An aspartate flanked by a proline and an arginine marks one loop of our target, an RNA-binding S4 domain-containing protein from Sphingomonas.

Target sequence: MADTTLRLDQFLCFARFARTRSIAQALIGEGHIRLDGRAIHKSSAQVKVGSVLGLPVGGQVRVVRVEAIPDRRGPAPEAQACYRDLV

The binder is a nanobody, numbered sequentially along its chain, and it starts as: QVQLQESGGGLVQAGGSLRLSCAASGRTVSTITVGWFRQAPGKEREFVAAVRRRGDTTYYADSVKGRFTISRDNAKNTVFLQMNSLKPEDTAVYYCAGSYILAGIIGARVYFYWGKGTQVTVSS

Modelled complex:
Amino acid sequence: MADTTLRLDQFLCFARFARTRSIAQALIGEGHIRLDGRAIHKSSAQVKVGSVLGLPVGGQVRVVRVEAIPDRRGPAPEAQACYRDLV
Amino acid sequence: QVQLQESGGGLVQAGGSLRLSCAASGRTVSTITVGWFRQAPGKEREFVAAVRRRGDTTYYADSVKGRFTISRDNAKNTVFLQMNSLKPEDTAVYYCAGSYILAGIIGARVYFYWGKGTQVTVSS
């Protein structure tokens, strides 16, 4: 049974870590995103429930665990339900 | 907007069966993940079963596997929960819930459209 996954650029956009998919792609391309502890430059990297993301926030790294895979960029409460802060 | 309305609850003797219905309006039921949750008095709302949008994948809580079956009927725009071999511990208010989430669908926090609930009472 394969888990549902989503492209990293789509996840960052749908979960509201980036305003647009293009902004997400830029963040990924610049090496600002970690996925499961590794710097990732591929926008097409796959995110699943249980993935751990390192995200830049004001000069600090925010670490989140993916709790759900969204299918749209919804309101903030829907987006926030898809992850849990680890730090 | 999607609106959900449960029906089919009632009083049944242990070992009996009930079929709950969750009628959807505002959206086609195949475009949303539909879950059933239940809440007994003094307890937290718990996951029972779900059918994922975009496919026929189903999920069940361990406590109901083999006894309950969830299904979607697109012609009736309705999701059903067939409950067999009912036990007194199945007594609860049963809620139908909807979401656009594709994975991680066993938690109530990812459902944003809720019915008002239907009472199921299983007597010994």

Each variant adds swaps to the baseline, the best design so far. All structures here are computed, and every outcome is a prediction drawn from the modelled interface, with nothing measured.

## Variant 1: Moving a glycine

Y100G and G104E, both in the binder's CDR3 loop, decrease predicted affinity. One swap trades an aromatic ring for flexibility, and the other puts an acid where there was no side chain. Neither the start nor the variant docks reliably, so contacts cannot explain the drop.

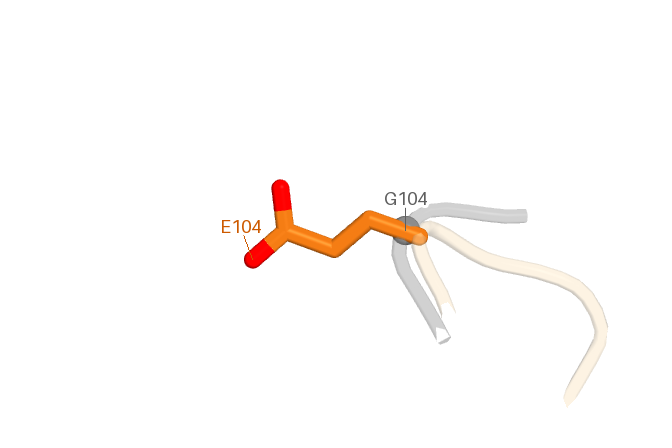
G104E, with the old binder laid onto the new pose, the old residue gray and the new orange; target residues, blue in close-ups, are too distant to be drawn. These views use one predicted model apiece and draw its polar contacts as dashes; the discussion ignores those that don't recur across predictions.

## Variant 2: An acid and a trim

With G104D and V110A in CDR3, the binder scores below the baseline. Its placement remains uncertain. Both variants so far put an acid at position 104, but each has a second swap that could be responsible.

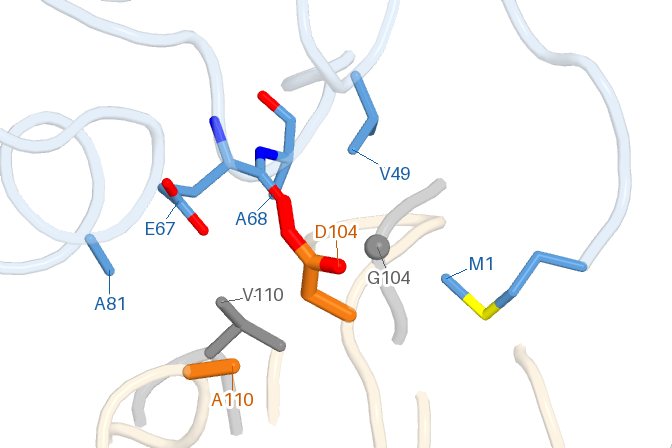
G104D and V110A, with target Met1, Val49, Glu67, Ala68 and Ala81.

## Variant 3: More bulk in CDR3

A103M and V110Y make the nanobody less likely to bind, by the model. Larger side chains offer more surface to bury, yet no dependable binding mode emerges.

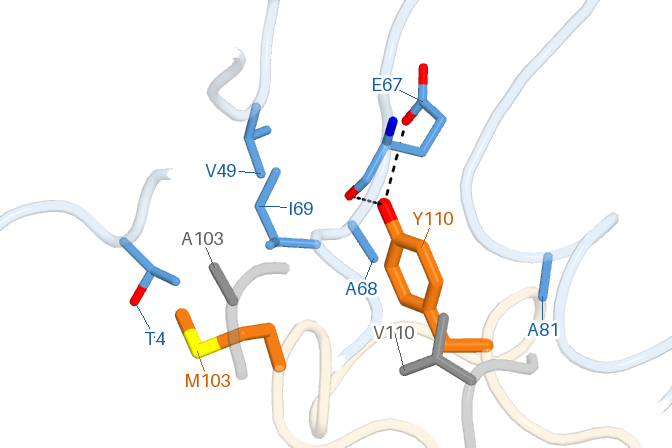
A103M and V110Y, with target Thr4, Val49, Glu67, Ala68, Ile69 and Ala81.

## Variant 4: Lysine and valine

Pairing R54K in CDR2 with Y113V in CDR3 leaves predicted affinity about the same. The first swap preserves a positive charge and the second removes a ring. The complex is still poorly defined, and the start remains the baseline.

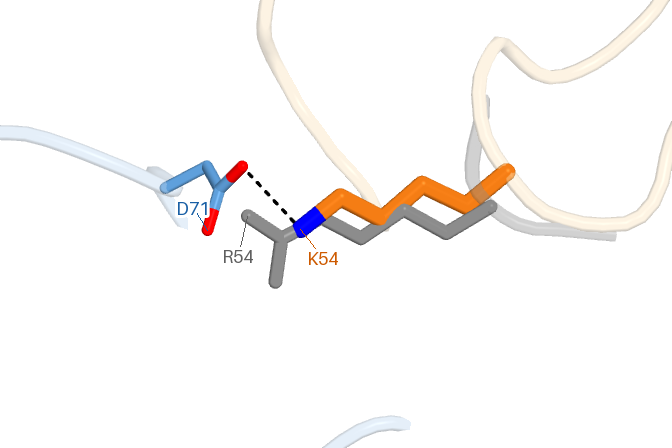
R54K, with target Asp71.

## Variant 5: Neighbours at 100 and 101

The variant with Y100W and I101D scores below the baseline. It enlarges one CDR3 ring and turns its hydrophobic neighbour into an acid. Without a trustworthy pose, the cause stays open.

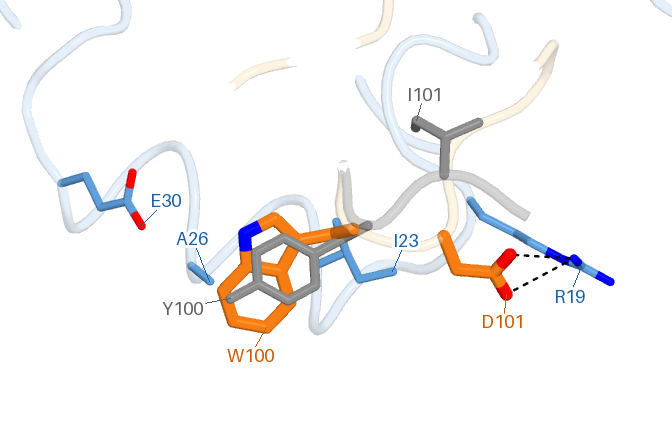
Y100W and I101D, with the old binder laid onto the new pose and target Arg19, Ile23, Ala26 and Glu30.

## Variant 6: Methionine and aspartate

I101M and A103D increase predicted affinity sharply. The nanobody now settles on a definite site. Its Met101 lies against target Ala68 and Pro70 in the loop and Glu78 and Cys82 in the helix, a space that a flexible, unbranched side chain plausibly fills well.

Binder Asp103 touches target Thr4, Val49 and Ile69, hydrogen-bonds to the backbone of Thr4, and pairs its own backbone with that of Ile69. Alanine has no side-chain group to make the Thr4 bond. Either swap could drive the gain, and both enter the new baseline.

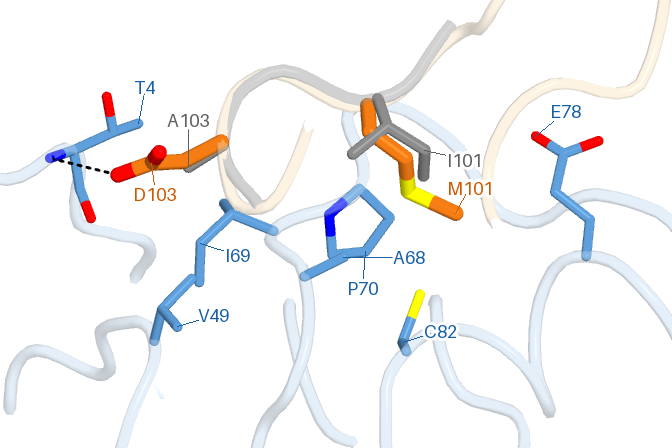
I101M and A103D, with target Thr4, Val49, Ala68, Ile69, Pro70, Glu78 and Cys82.

## Variant 7: Isoleucine and asparagine

After M101I and L102N, the binder is far less likely to bind, by the model. In the baseline, Met101 spans the target's loop and helix, while Leu102 rests on target Thr4, Ile69 and Asp71 and shares a backbone hydrogen bond with Ile69. The variant loses its clear placement. Branched isoleucine may fit poorly, or polar asparagine may fail to replace leucine's packing.

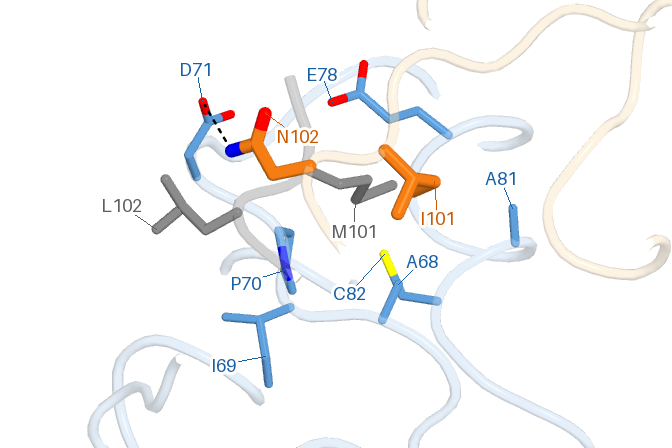
M101I and L102N, with target Ala68, Ile69, Pro70, Asp71, Glu78, Ala81 and Cys82.

## Variant 8: Threonine and phenylalanine

R52T with Y113F scores about level with the baseline, which stays in place. Binder Arg52 hydrogen-bonds to target Thr4, and binder Tyr113 grazes target Arg72; neither replacement keeps a steady contact. Target Asp71 also loses its packing with binder Arg53 and its salt bridge with binder Arg54. These contacts therefore seem to contribute little here.

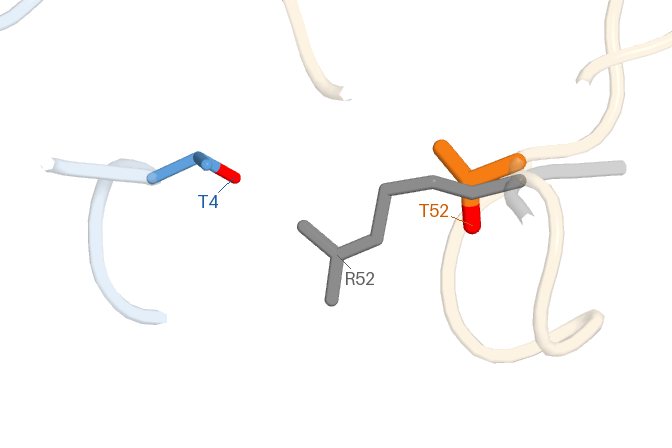
R52T, with target Thr4.

## Variant 9: Relocating a positive charge

Predicted affinity increases with R53N and Y100K. Binder Arg53 packs against target Asp71 and forms a salt bridge with it, whereas Asn53 offers a hydrogen bond. At binder position 100, tyrosine leans on target Arg72; lysine keeps that contact and adds packing, a salt bridge and a backbone hydrogen bond with Asp71.

A charged partner for the aspartate thus moves from CDR2 to CDR3. The pair gains even though binder Arg27 now approaches the like-charged target Arg72. Both swaps are carried forward, with their separate shares unknown.

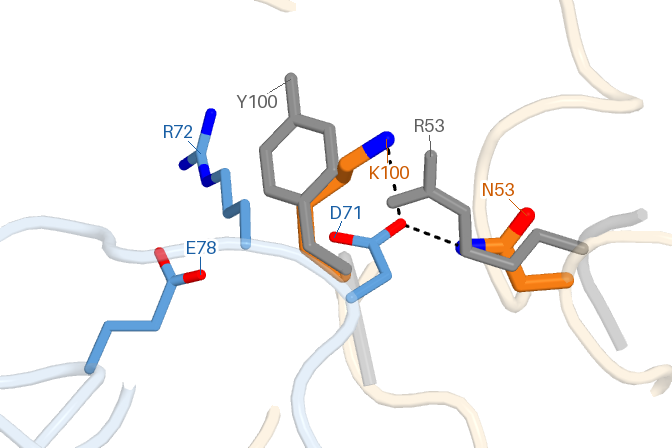
R53N and Y100K, with target Asp71, Arg72 and Glu78.

## Variant 10: Large aromatics

D103Y and F112W put the variant far below the baseline. Binder Asp103 fits against target Thr4, Val49 and Ile69, while binder Phe112 covers Pro77, Glu78 and Ala81 on the target helix. Tyrosine removes a possible repulsion between Asp103 and target Asp3, yet no reliable pose survives. One or both new rings may simply be too big.

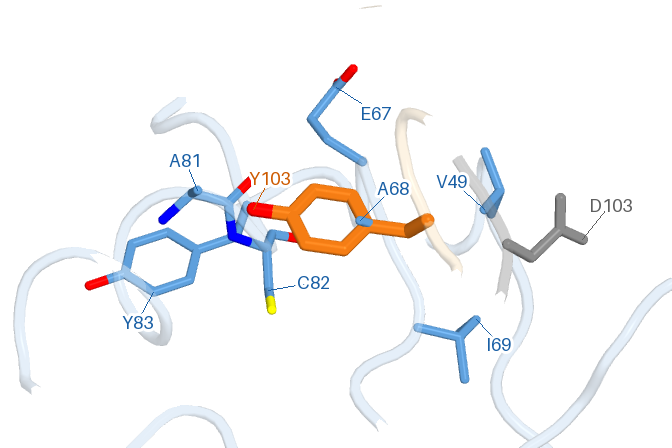
D103Y laid onto the baseline pose, with target Val49, Glu67, Ala68, Ile69, Ala81, Cys82 and Tyr83.

## Variant 11: Histidine and asparagine

By the model, R52H and F112N make binding much less likely. The docking becomes uncertain, and with it go binder Arg52's bond to target Thr4 and binder Phe112's helix contacts. Since variant 8 gives up Arg52 at little apparent cost, suspicion falls on position 112, where a small amide is a poor substitute for a broad nonpolar face.

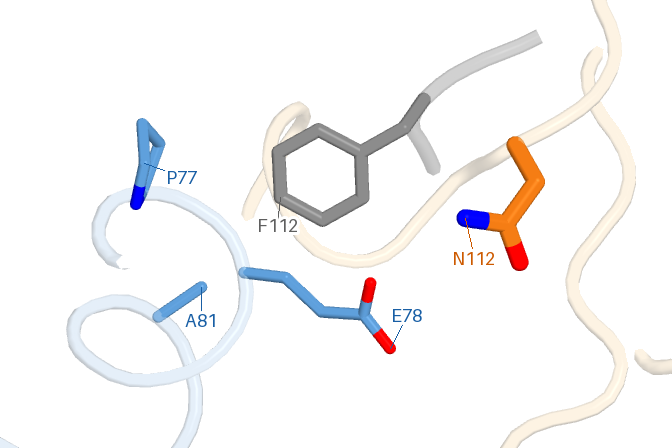
F112N, with target Pro77, Glu78 and Ala81.

## Variant 12: Aliphatic side chains

G104L and F112V bring a steep decrease in predicted affinity. Binder Gly104 only brushes target Val49, Glu67 and Ala68, but leucine could crowd them or alter the shape of CDR3. Valine is hydrophobic, yet may be too short to cover the target helix as Phe112 does. The variant has no settled pose to separate these ideas.

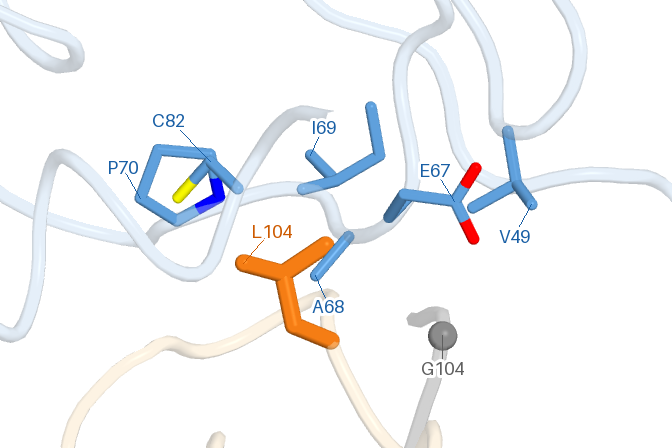
G104L laid onto the baseline pose, with target Val49, Glu67, Ala68, Ile69, Pro70 and Cys82.

## Variant 13: Histidine and leucine

Combining M101H with R109L scores far below the baseline. Binder Arg109 touches target Ala81 and hydrogen-bonds to its backbone, a bond that leucine's side chain cannot make. Histidine puts a rigid, polar ring where Met101 nestles between the target's loop and helix. Either change could explain why the model no longer places the binder with confidence.

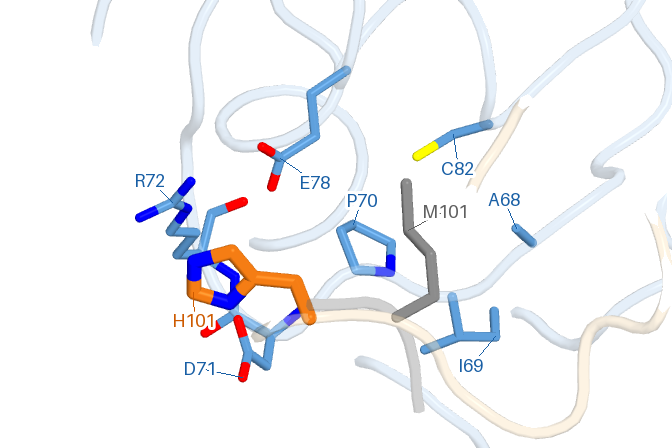
M101H laid onto the baseline pose, with target Ala68 through Arg72, Glu78 and Cys82.

## Variant 14: A pair in CDR2

With R54Y and T57V, predicted affinity decreases greatly. The baseline's Arg54 forms a salt bridge with target Asp71, and its Thr57 sits against target Met1; the variant has no convincing pose. That bridge also disappears in variant 8 without evident harm, so its loss alone is a weak explanation. Tyrosine's bulk or the missing threonine hydroxyl may matter.

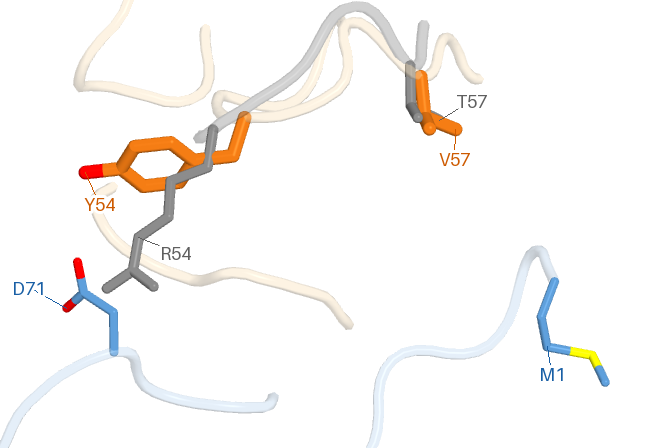
R54Y and T57V, with target Met1 and Asp71.

## Variant 15: Tyrosine and threonine

K100Y and I106T make the nanobody more likely to bind, by the model. The restored Tyr100 gives up lysine's salt bridge and packing with target Asp71, but keeps the backbone hydrogen bond to it and the contact with target Arg72. Binder position 106 has no steady contact before or after.

The contacts do not explain the gain, although threonine might suit a position facing water better than isoleucine. The lysine's charge is evidently dispensable, and both swaps join the baseline.

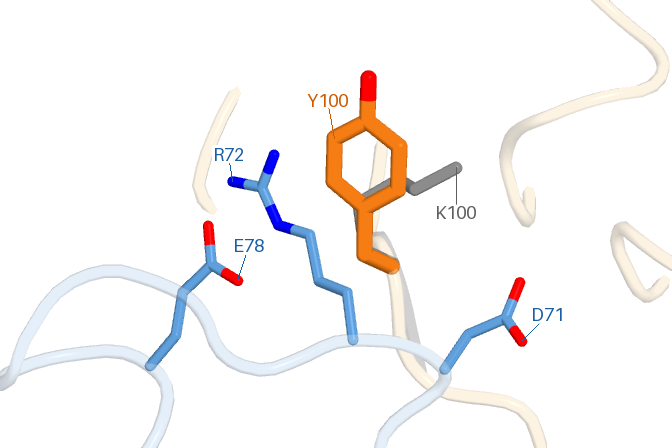
K100Y, with target Asp71, Arg72 and Glu78.

## Variant 16: An acid and a hydroxyl

A108E together with F112Y scores far below the baseline. Binder position 108 makes no lasting contact in either form. Tyr112 keeps target Glu78 but loses Pro77 and Ala81, while binder Arg109 gains hydrogen bonds to the backbones of target Gln80 and Tyr83. The hydroxyl may shift the ring off its nonpolar patch, though the added charge could also contribute.

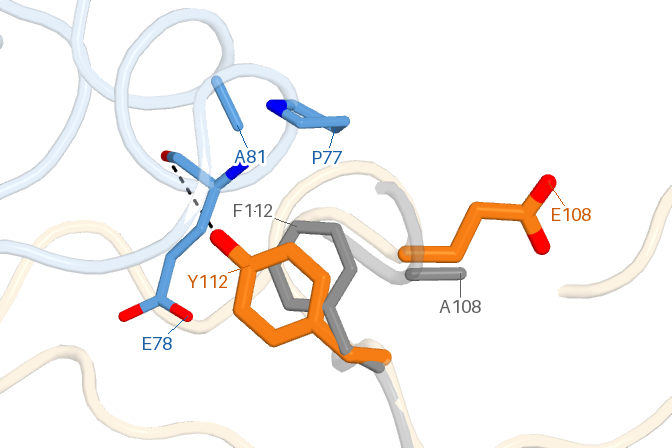
A108E and F112Y, with target Pro77, Glu78 and Ala81.

## What this target wants

The best design is variant 15, which carries R53N, I101M, A103D and I106T. It scores far above the start, and its predicted interface is moderately confident.

Final sequence: QVQLQESGGGLVQAGGSLRLSCAASGRTVSTITVGWFRQAPGKEREFVAAVRNRGDTTYYADSVKGRFTISRDNAKNTVFLQMNSLKPEDTAVYYCAGSYMLDGITGARVYFYWGKGTQVTVSS

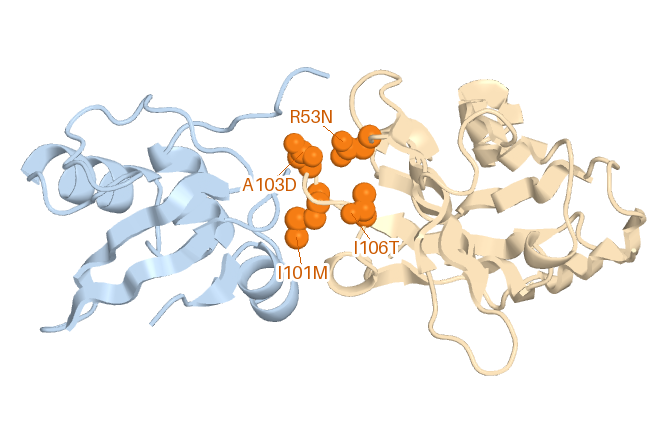
The final complex, with the target pale blue, the binder pale orange and side chains that differ from the start as orange spheres.

The predictions favor a CDR3 that runs along the target loop backbone to backbone, with binder Tyr100 bonded to target Asp71, and binder Leu102 and Asp103 to target Ile69. Along this stretch of the binder they favor flexible, nonpolar methionine at 101, hydrophobic leucine at 102, a compact hydrogen-bond acceptor at 103 and glycine at 104. Position 100 accommodates tyrosine or lysine.

Against the target helix, the preferred residue is a plain phenylalanine at binder position 112. CDR2 supplies polar partners for target Asp71 through Asn53 and Arg54, while binder positions 52 and 113 appear more forgiving.

The predictions argue against added bulk at binder positions 103 and 104, polar replacements at 101 and 102, and the R54Y and T57V pair. Every variant that replaces Phe112 also scores far lower, whether the substitute is larger, smaller or more polar. Because all swaps come in pairs, each single-position preference remains an inference.